Client: The target is a GLPGLI family protein from Chryseobacterium. Its site mixes greasy side chains with exposed backbone groups, so how does a binder cover the first without stranding the second away from water? I begin with a nanobody.

Target: MMKNFLPRLISFVVIFFLSNQVYSQNLMFVYDYTYKPDSLSENSEKEPMFLWINNKQSTFASYERLTTDSLYVHDKNTDFTKGKIFWKINKSLSSGEITETQYSYPVMYSFPDDIKLSWELINETKTSFGYTLYKAKTRFRGRIWEAWYCPKIPISDGPFKFKGLPGIIFEISDTRNAHSFSLIKLYKTNLDVSGLKSSLFIDKQQRISKKEYLKLKKIELDDPARGFKADVYSGKIVLKDRDPNEIIRGIEKKALEDRKKNNNPIELNQH

Starting nanobody: DVQLVESGGGLVQPGGSLRLSCAASESISSINFLAWYRQGPGEQRELVAVISNGGSTQYADSVKGRFTISRDNAKNMVYLLMSNLRPEDTAVYYCNRGGLLPWGQGTQVTVSS

Here is the predicted structure of the unmutated complex.
């Protein structure tokens, strides 16, 4: 029996939305995120993501990491943290502000991202899970995105940085099929996600500007072993039986291979 | 905040027509979309029609071909022209931006003989 019945069980709890109360509910939306890390390959990756909405705020991050981190904090005997996606997106639905959090070992960096989306509404509908969905398109950071949103759930939000439609986004994908988000689960919750750590190995977070984050990312691309070297030099990591240069060469080799196979990000042409 | 005030509702016979108006307190030229919603007795509020800043439109299946949404940025107005009205169109009609603006009182439309 497969252990995926919980995250793959399509369960749409009938939620009675009173439109004056919709943003005060504590709601969890779970999306299947399918993406192609390498634009030259048909190989795809999958990871369940969550959109948590409470008090006109939303958090979008890995659902695998949410469940694993929660089990670890609750039951100190869990195995290793699952999930490959370490970034998260926070939105203020009232102000429109977006904060992006990215992992760069060993630090989580948070920075604002001021975006404006311009949607083209397309007079096309379909039915999914008993809901009527409406189509819209936007051009965003080098890709054309097609969204299907649900007005019966009148929350102007969606996966990643997508927002600003008159209902929750059920499905969104780019026209090159590089990235796709599809809603698989919706439920009410009492969980407060806003303070959860994203990984057992991340021990601090720093707020910086987007410009400064991009600068730091460039430095890491130029020297992927920089953090490890600093930890060895400071004594945070002590190696008795291993040559640190062997570990450094391994980090450099993996970083080079990862770059060759990870060339197809959600947002193109970011400096 | 932009305030939206609905008007133009009334009592009409089946097959009749009404034009609803939504007056905005500020310029609507930069608002990415505005929409008409309706709420019938004992029902949830539902989307009726949407118009984007660029003028693209979208309609609920139940009103396609009968209702027309339009906007006049110079007058800060959004309109809903309702034709061939049916008893099931009876509702309080509201304009809003997906619940991101305060809901007004709405305007009552009643379709009965």
């Amino acid at each position: 029996m497969m252990k995926n019945f919980l995250p793959r069980l399509i369960s749409f709890v009938v939620i009675f939305f009173l439109s004056n109360q919709v943003y005060s509910q504590n709601l969890m939306f779970v999306y299947d995120y399918t993406y192609k890390p390498d634009s030259l390959s048909e190989n795809s990756e999958k990871e369940p993501m969550f959109l948590w909405i409470n008090n006109k705020q939303s958090t979008f991050a890995s659902y695998e990491r949410l469940t694993t981190d929660s089990l670890y904090v609750h039951d100190k005997n869990t195995d290793f943290t699952k999930g490959k996606i370490f970034w998260k997106i926070n939105k203020s639905l009232s102000s429109g502000e977006i904060t992006e959090t990215q992992y760069s070992y060993p630090v989580m960096y948070s920075f604002p991202d001021d975006i404006k989306l311009s949607w083209e509404l397309i007079n096309e509908t379909k039915t999914s899970f008993g809901y009527t969905l409406y189509k819209a398109k936007t051009r965003f950071r080098g890709r054309i995105w097609e969204a299907w949103y649900c007005p019966k759930i009148p929350i102007s939000d969606g996966p990643f940085k997508f927002k600003g439609l008159p209902g929750i986004i059920f499905e969104i994908s780019d026209t090159r099929n590089a990235h796709s988000f599809s809603l698989i689960k919706l439920y009410k919750t009492n969980l407060d996600v806003s303070g959860l750590k994203s990984s057992l190995f991340i021990d601090k977070q720093q707020r910086i500007s987007k410009k400064e984050y991009l600068k730091l990312k460039k430095i890491e691309l130029d020297d992927p072993a920089r953090g490890f070297k600093a930890d060895v030099y400071s004594g945070k990591i002590v190696l008795k039986d291993r040559d640190p240069n062997e570990i450094i060469r391994g980090i450099e080799k993996k970083a080079l291979e990862d770059r060759k196979k990870n060339n197809n990000p959600i947002e193109l042409n970011q400096h | 905040d932009v305030q939206l005030v609905e008007s133009g509702g009334g009592l009409v016979q089946p097959g009749g027509s009404l034009r609803l108006s939504c007056a905005a307190s500020e310029s609507i030229s930069s608002i990415n979309f505005l929409a008409w919603y309706r709420q019938g007795p004992g029902e949830q509020r539902e989307l009726v029609a949407v118009i984007s800043n660029g003028g693209s439109t979208q309609y609920a299946d139940s009103v396609k071909g009968r209702f027309t949404i339009s906007r006049d940025n110079a007058k800060n107005m959004v309109y809903l022209l309702m034709s061939n009205l049916r008893p099931e169109d009876t509702a309080v009609y509201y304009c809003n931006r997906g619940g991101l603006l305060p809901w007004g009182q709405g305007t009552q439309v009643t379709v009965s003989s």

Consultant: Every structure and binding effect here is computed, not measured. Numbering runs sequentially along each chain, without an antibody scheme. Mutations are always in the binder, the residues they touch are the target's, and the reference is the best design so far.

Client: Binder Gln58 in CDR2 hydrogen-bonds to target Tyr149 and the backbones of Ile122 and Lys135. Does phenylalanine in place of Gln58 strengthen the hold?

Consultant: No, predicted binding gets far weaker, and no reliable pose emerges. The likely cost is those hydrogen bonds, which a phenyl ring cannot make.

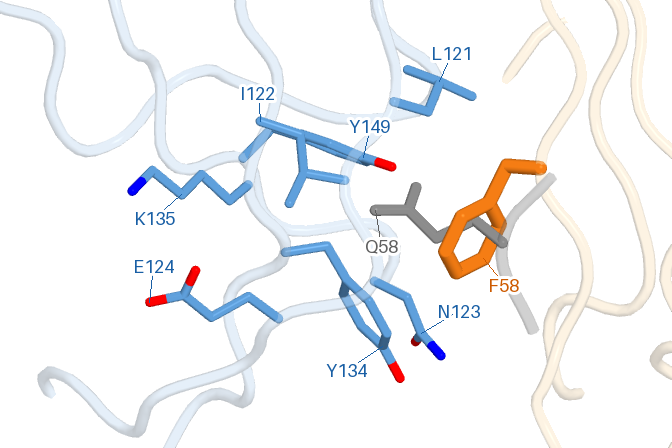
Phenylalanine in place of Gln58 near target Ile122, Lys135 and Tyr149, with the old side chain gray, the new orange and target residues blue. Here and below, any dashes link polar atoms that lie close in one sampled model; the text goes by what most predictions agree on, which may be fewer bonds.

Client: Binder Ser56 rests against target Leu121 and hydrogen-bonds to its backbone. Is valine in its place predicted to strengthen or weaken binding?

Consultant: To weaken it greatly, leaving the binder's placement uncertain. Valine presumably removes a useful hydroxyl with nothing to compensate.

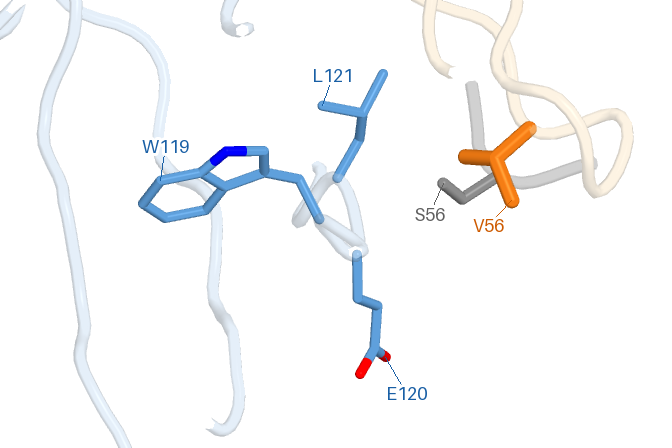
Valine in place of Ser56, beside target Trp119, Glu120 and Leu121.

Client: Binder Asn32 in CDR1 hydrogen-bonds to the backbone of target Gly164. Is serine in its place worse than the reference?

Consultant: No, it's predicted to be better, and becomes the reference. Ser32 has no lasting target contact, so the contacts don't explain the gain.

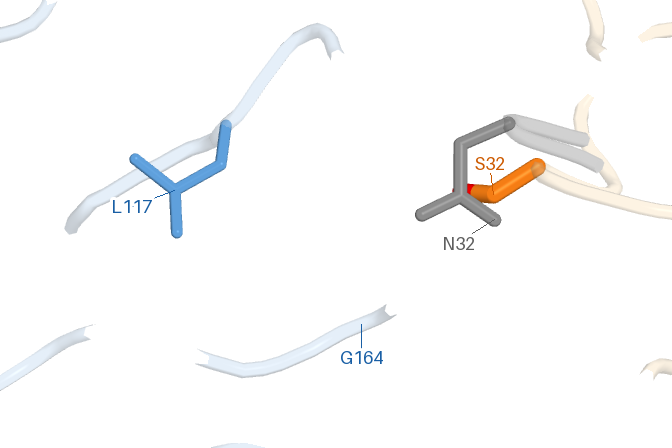
Serine in place of Asn32, near target Leu117 and Gly164.

Client: With aspartate in place of Ser56, the backbone partner of target Leu121, would binding remain the same?

Consultant: No, it is expected to drop sharply, and no trustworthy pose appears. Aspartate cannot donate a hydrogen bond as serine does, and target Glu120 may repel it.

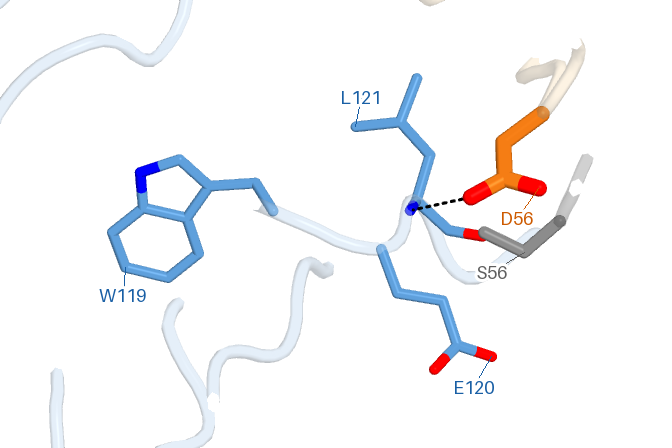
Aspartate in place of Ser56, beside target Glu120 and Leu121.

Client: Binder Tyr59 makes a backbone hydrogen bond to target Asn123, and Leu100 grazes target Pro154. Does phenylalanine in place of Tyr59, with arginine in place of Leu100, strengthen binding?

Consultant: No, modelled binding gets much weaker. Phe59 only brushes target Asn123 and Tyr134, Arg100 hardly reaches target Ser94, and binder Ser56 loses its packing against target Leu121. Either mutation could be responsible.

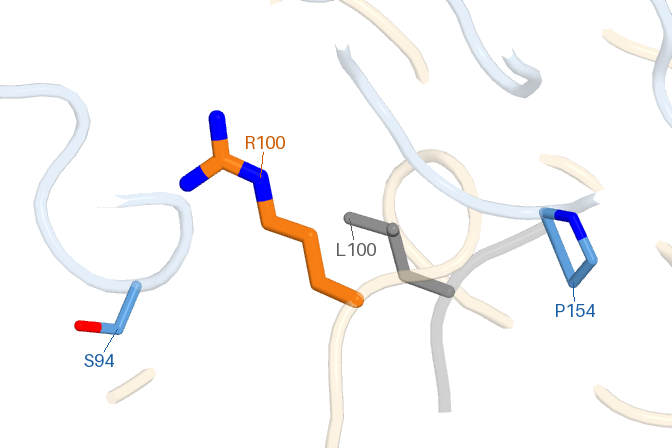
Arginine in place of Leu100, near target Ser94 and Pro154.

Client: In the binder's CDR3, Gly98 skims target Pro166 and Gly167, and Gly99 skims target Pro154. Do asparagine in place of Gly98 and phenylalanine in place of Gly99 strengthen or weaken binding?

Consultant: They're predicted to strengthen it, and both carry forward. Phe99 lies against target Pro154, Ile155 and Pro166, while Asn98 finds no steady partner. Binder Leu100 also gains target Lys56 and Ser94. Covering nonpolar surface that glycine leaves bare plausibly helps, though this round isolates neither mutation.

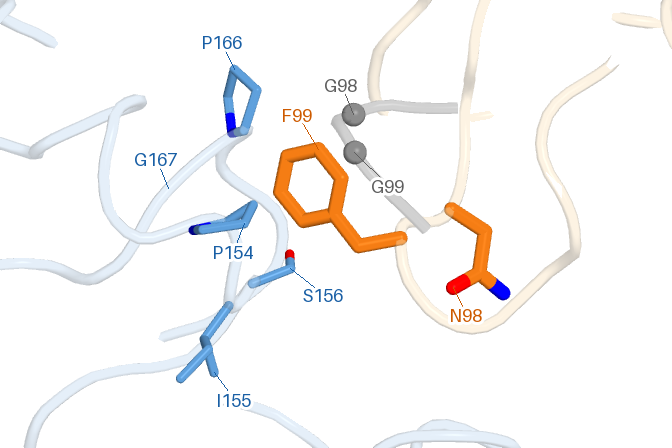
Asparagine and phenylalanine in place of Gly98 and Gly99, near target Pro154, Ile155 and Pro166, with the old binder overlaid on the new pose.

Client: Binder Ser56 now touches target Glu120 as well as Leu121. Is asparagine in its place worse than the reference?

Consultant: Yes, far worse in the prediction. Asn56 keeps the packing and the backbone hydrogen bond, and binder Leu47 gains target Tyr134, so the contacts leave this loss unexplained.

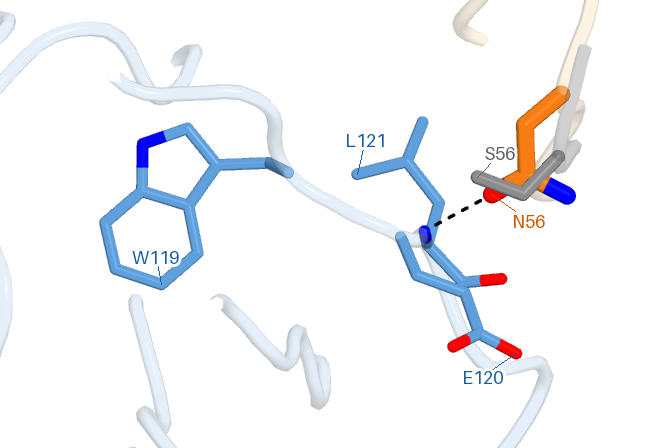
Asparagine in place of Ser56, beside target Glu120 and Leu121.

Client: Binder Ser32 grazes target Gly164, and Phe33 covers target Gly164, Leu165 and Pro166. With asparagine in place of Ser32 and isoleucine in place of Phe33, would binding stay the same?

Consultant: No, computed binding increases, making this the reference. Ile33 nestles against target Trp119, Leu121 and Pro166, while Asn32 meets target Ser118 and hydrogen-bonds to the Trp119 backbone. Binder Leu47 gains target Pro166, although Tyr59 lets go of target Asn123, and Phe99 of target Ile155. Asparagine now has different partners than at the start, so its value may depend on its neighbor.

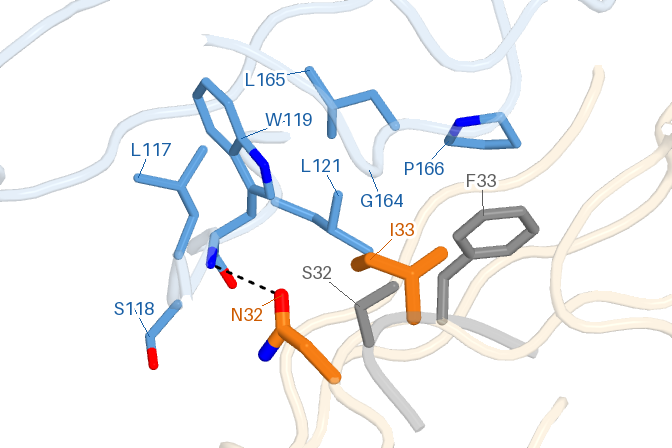
Asparagine and isoleucine in place of Ser32 and Phe33, near target Ser118, Trp119, Leu121 and Pro166.

Client: Binder Val50 sits against target Leu121 and Pro166, while Ile51 scarcely reaches that leucine. Does asparagine in place of Val50, with alanine in place of Ile51, tighten the hold?

Consultant: No, predicted binding gets far weaker. Asn50 keeps target Leu121 and hydrogen-bonds to Tyr149, but both it and binder Leu47 lose target Pro166. Ala51 remains marginal. An amide may suit this greasy patch poorly, or alanine may loosen the binder's core.

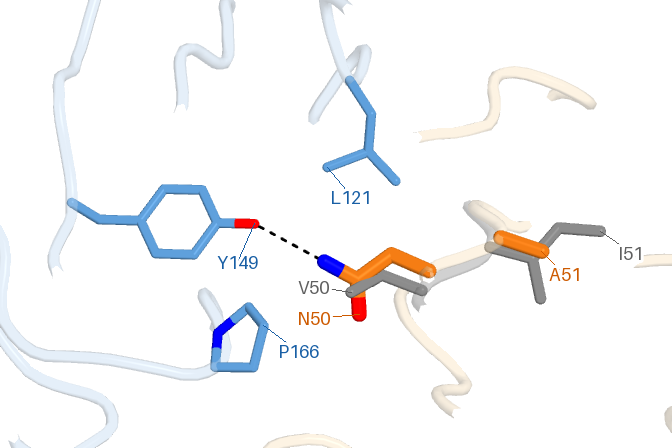
Asparagine and alanine in place of Val50 and Ile51, near target Leu121, Tyr149 and Pro166.

Client: Binder Ser56 and Gln58 both hydrogen-bond to target backbone. Do asparagine in place of Ser56 and histidine in place of Gln58 strengthen or weaken binding?

Consultant: They're predicted to weaken it greatly. His58 reproduces glutamine's contacts, while Asn56 touches target Glu120 and Leu121 without the backbone bond. Asn56 was already costly alone, so histidine may not be to blame.

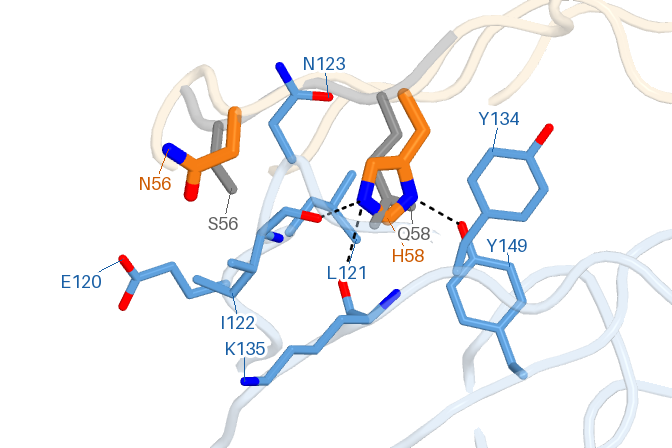
Asparagine and histidine in place of Ser56 and Gln58, near target Leu121, Ile122, Lys135 and Tyr149.

Client: Binder Ile33 contacts target Trp119, Leu121 and Pro166, and Leu100 leans on target Tyr23. Is phenylalanine in place of Ile33, with alanine in place of Leu100, worse than the reference?

Consultant: Yes, much worse as modelled. Phe33 keeps those partners and adds target Leu165, but Ala100 makes no lasting contact, and binder Asn32 loses target Ser118 and Trp119. New bonds to target Asn123 and Thr125 don't compensate. The ring may displace Asn32, or losing leucine's bulk may matter more.

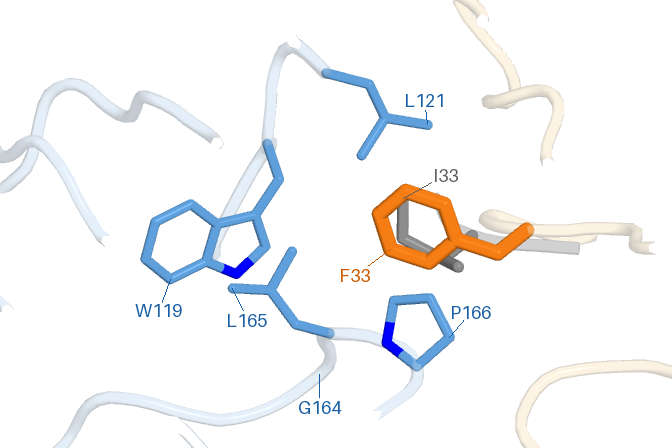
Phenylalanine in place of Ile33, near target Trp119, Leu121, Leu165 and Pro166.

Client: Binder Gln58 still bonds to target Ile122, Lys135 and Tyr149, and Leu101 touches target Ser94. With glutamate in place of Gln58 and histidine in place of Leu101, would binding remain the same?

Consultant: No, it is expected to fall steeply. Glu58 keeps the other bonds but loses the one to the target's Ile122 backbone, probably because it lacks glutamine's donor group. His101 has no stable contact, so both mutations may contribute.

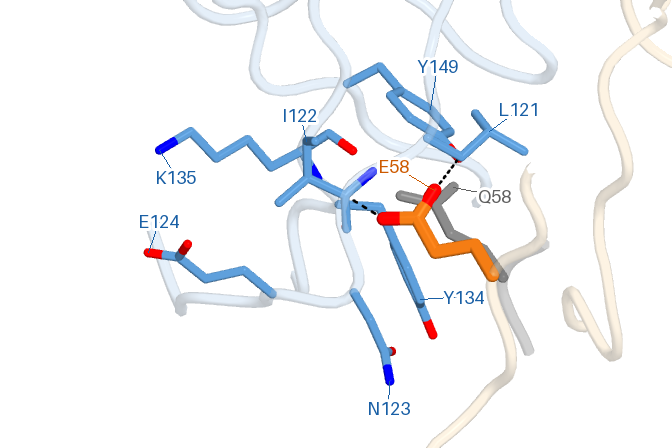
Glutamate in place of Gln58, near target Ile122, Lys135 and Tyr149.

Client: Binder Tyr59 now only brushes target Tyr134. Does glutamate in its place strengthen binding?

Consultant: No, predicted binding stays roughly where it was, and the reference stands. Glu59 merely grazes target Asn123 and Tyr134, which suggests a peripheral side chain.

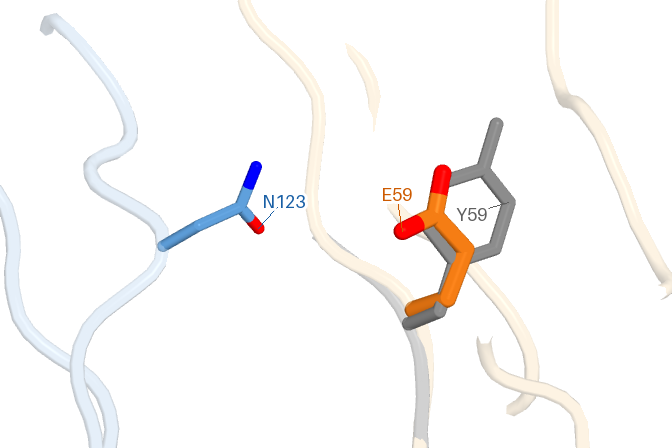
Glutamate in place of Tyr59, near target Asn123.

Client: Binder Ser52 and Ser56 both touch target Leu121, with Ser56 bonding to its backbone. Do aspartate in place of Ser52 and arginine in place of Ser56 strengthen or weaken binding?

Consultant: Neither; predicted binding stays about the same, and the reference is kept. Asp52 takes over the backbone bond, while Arg56 forms a salt bridge with target Glu120. Together these may offset the loss of serine.

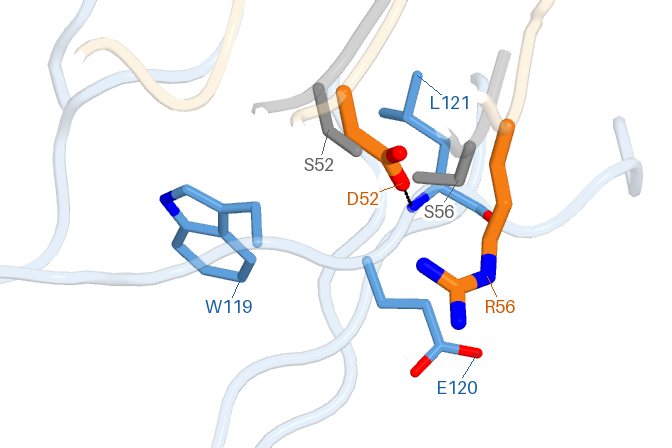
Aspartate and arginine in place of Ser52 and Ser56, beside target Glu120 and Leu121.

Client: Which design comes out best?

Consultant: The one with isoleucine in place of Phe33, asparagine in place of Gly98 and phenylalanine in place of Gly99, with Asn32 restored. It is predicted to bind far better than the start, through a confidently modelled interface.

Final nanobody: DVQLVESGGGLVQPGGSLRLSCAASESISSINILAWYRQGPGEQRELVAVISNGGSTQYADSVKGRFTISRDNAKNMVYLLMSNLRPEDTAVYYCNRNFLLPWGQGTQVTVSS

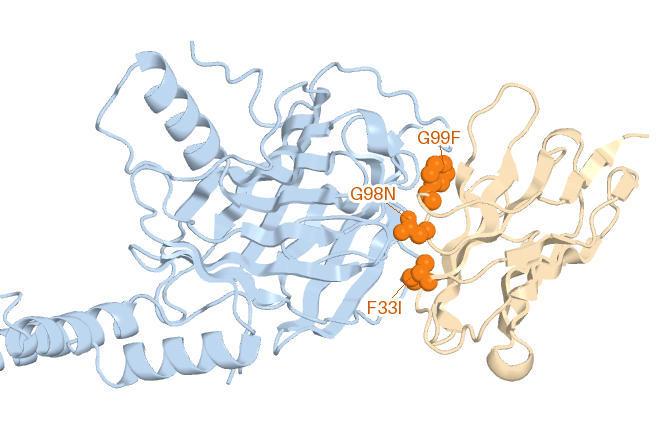
The whole final complex, with the target pale blue, the binder pale orange and side chains that differ from the start as orange spheres.

Client: So what does this target want from a binder?

Consultant: The predictions favor nonpolar side chains at binder positions 33, 47 and 50, covering the patch around target Leu121 and Pro166. Around them, they favor neutral polar groups that reach target backbone: Asn32 to Trp119, Ser56 to Leu121, and Gln58 to Ile122 and Lys135. In CDR3 they favor hydrophobic bulk, with Phe99 against target Ser19 and Pro154, Leu100 against Tyr23 and Leu101 against Ser94, plus Asn98 bonding to the target's Leu93 backbone. The evidence for CDR3 and positions 33 and 50 comes from paired mutations, and Leu47 is untested.

They argue against phenylalanine at 58 and against valine, aspartate or asparagine at 56, where arginine is tolerated alongside Asp52. Less certainly, they disfavor glutamate at 58, a polar residue at 50 and giving up the CDR3 leucines.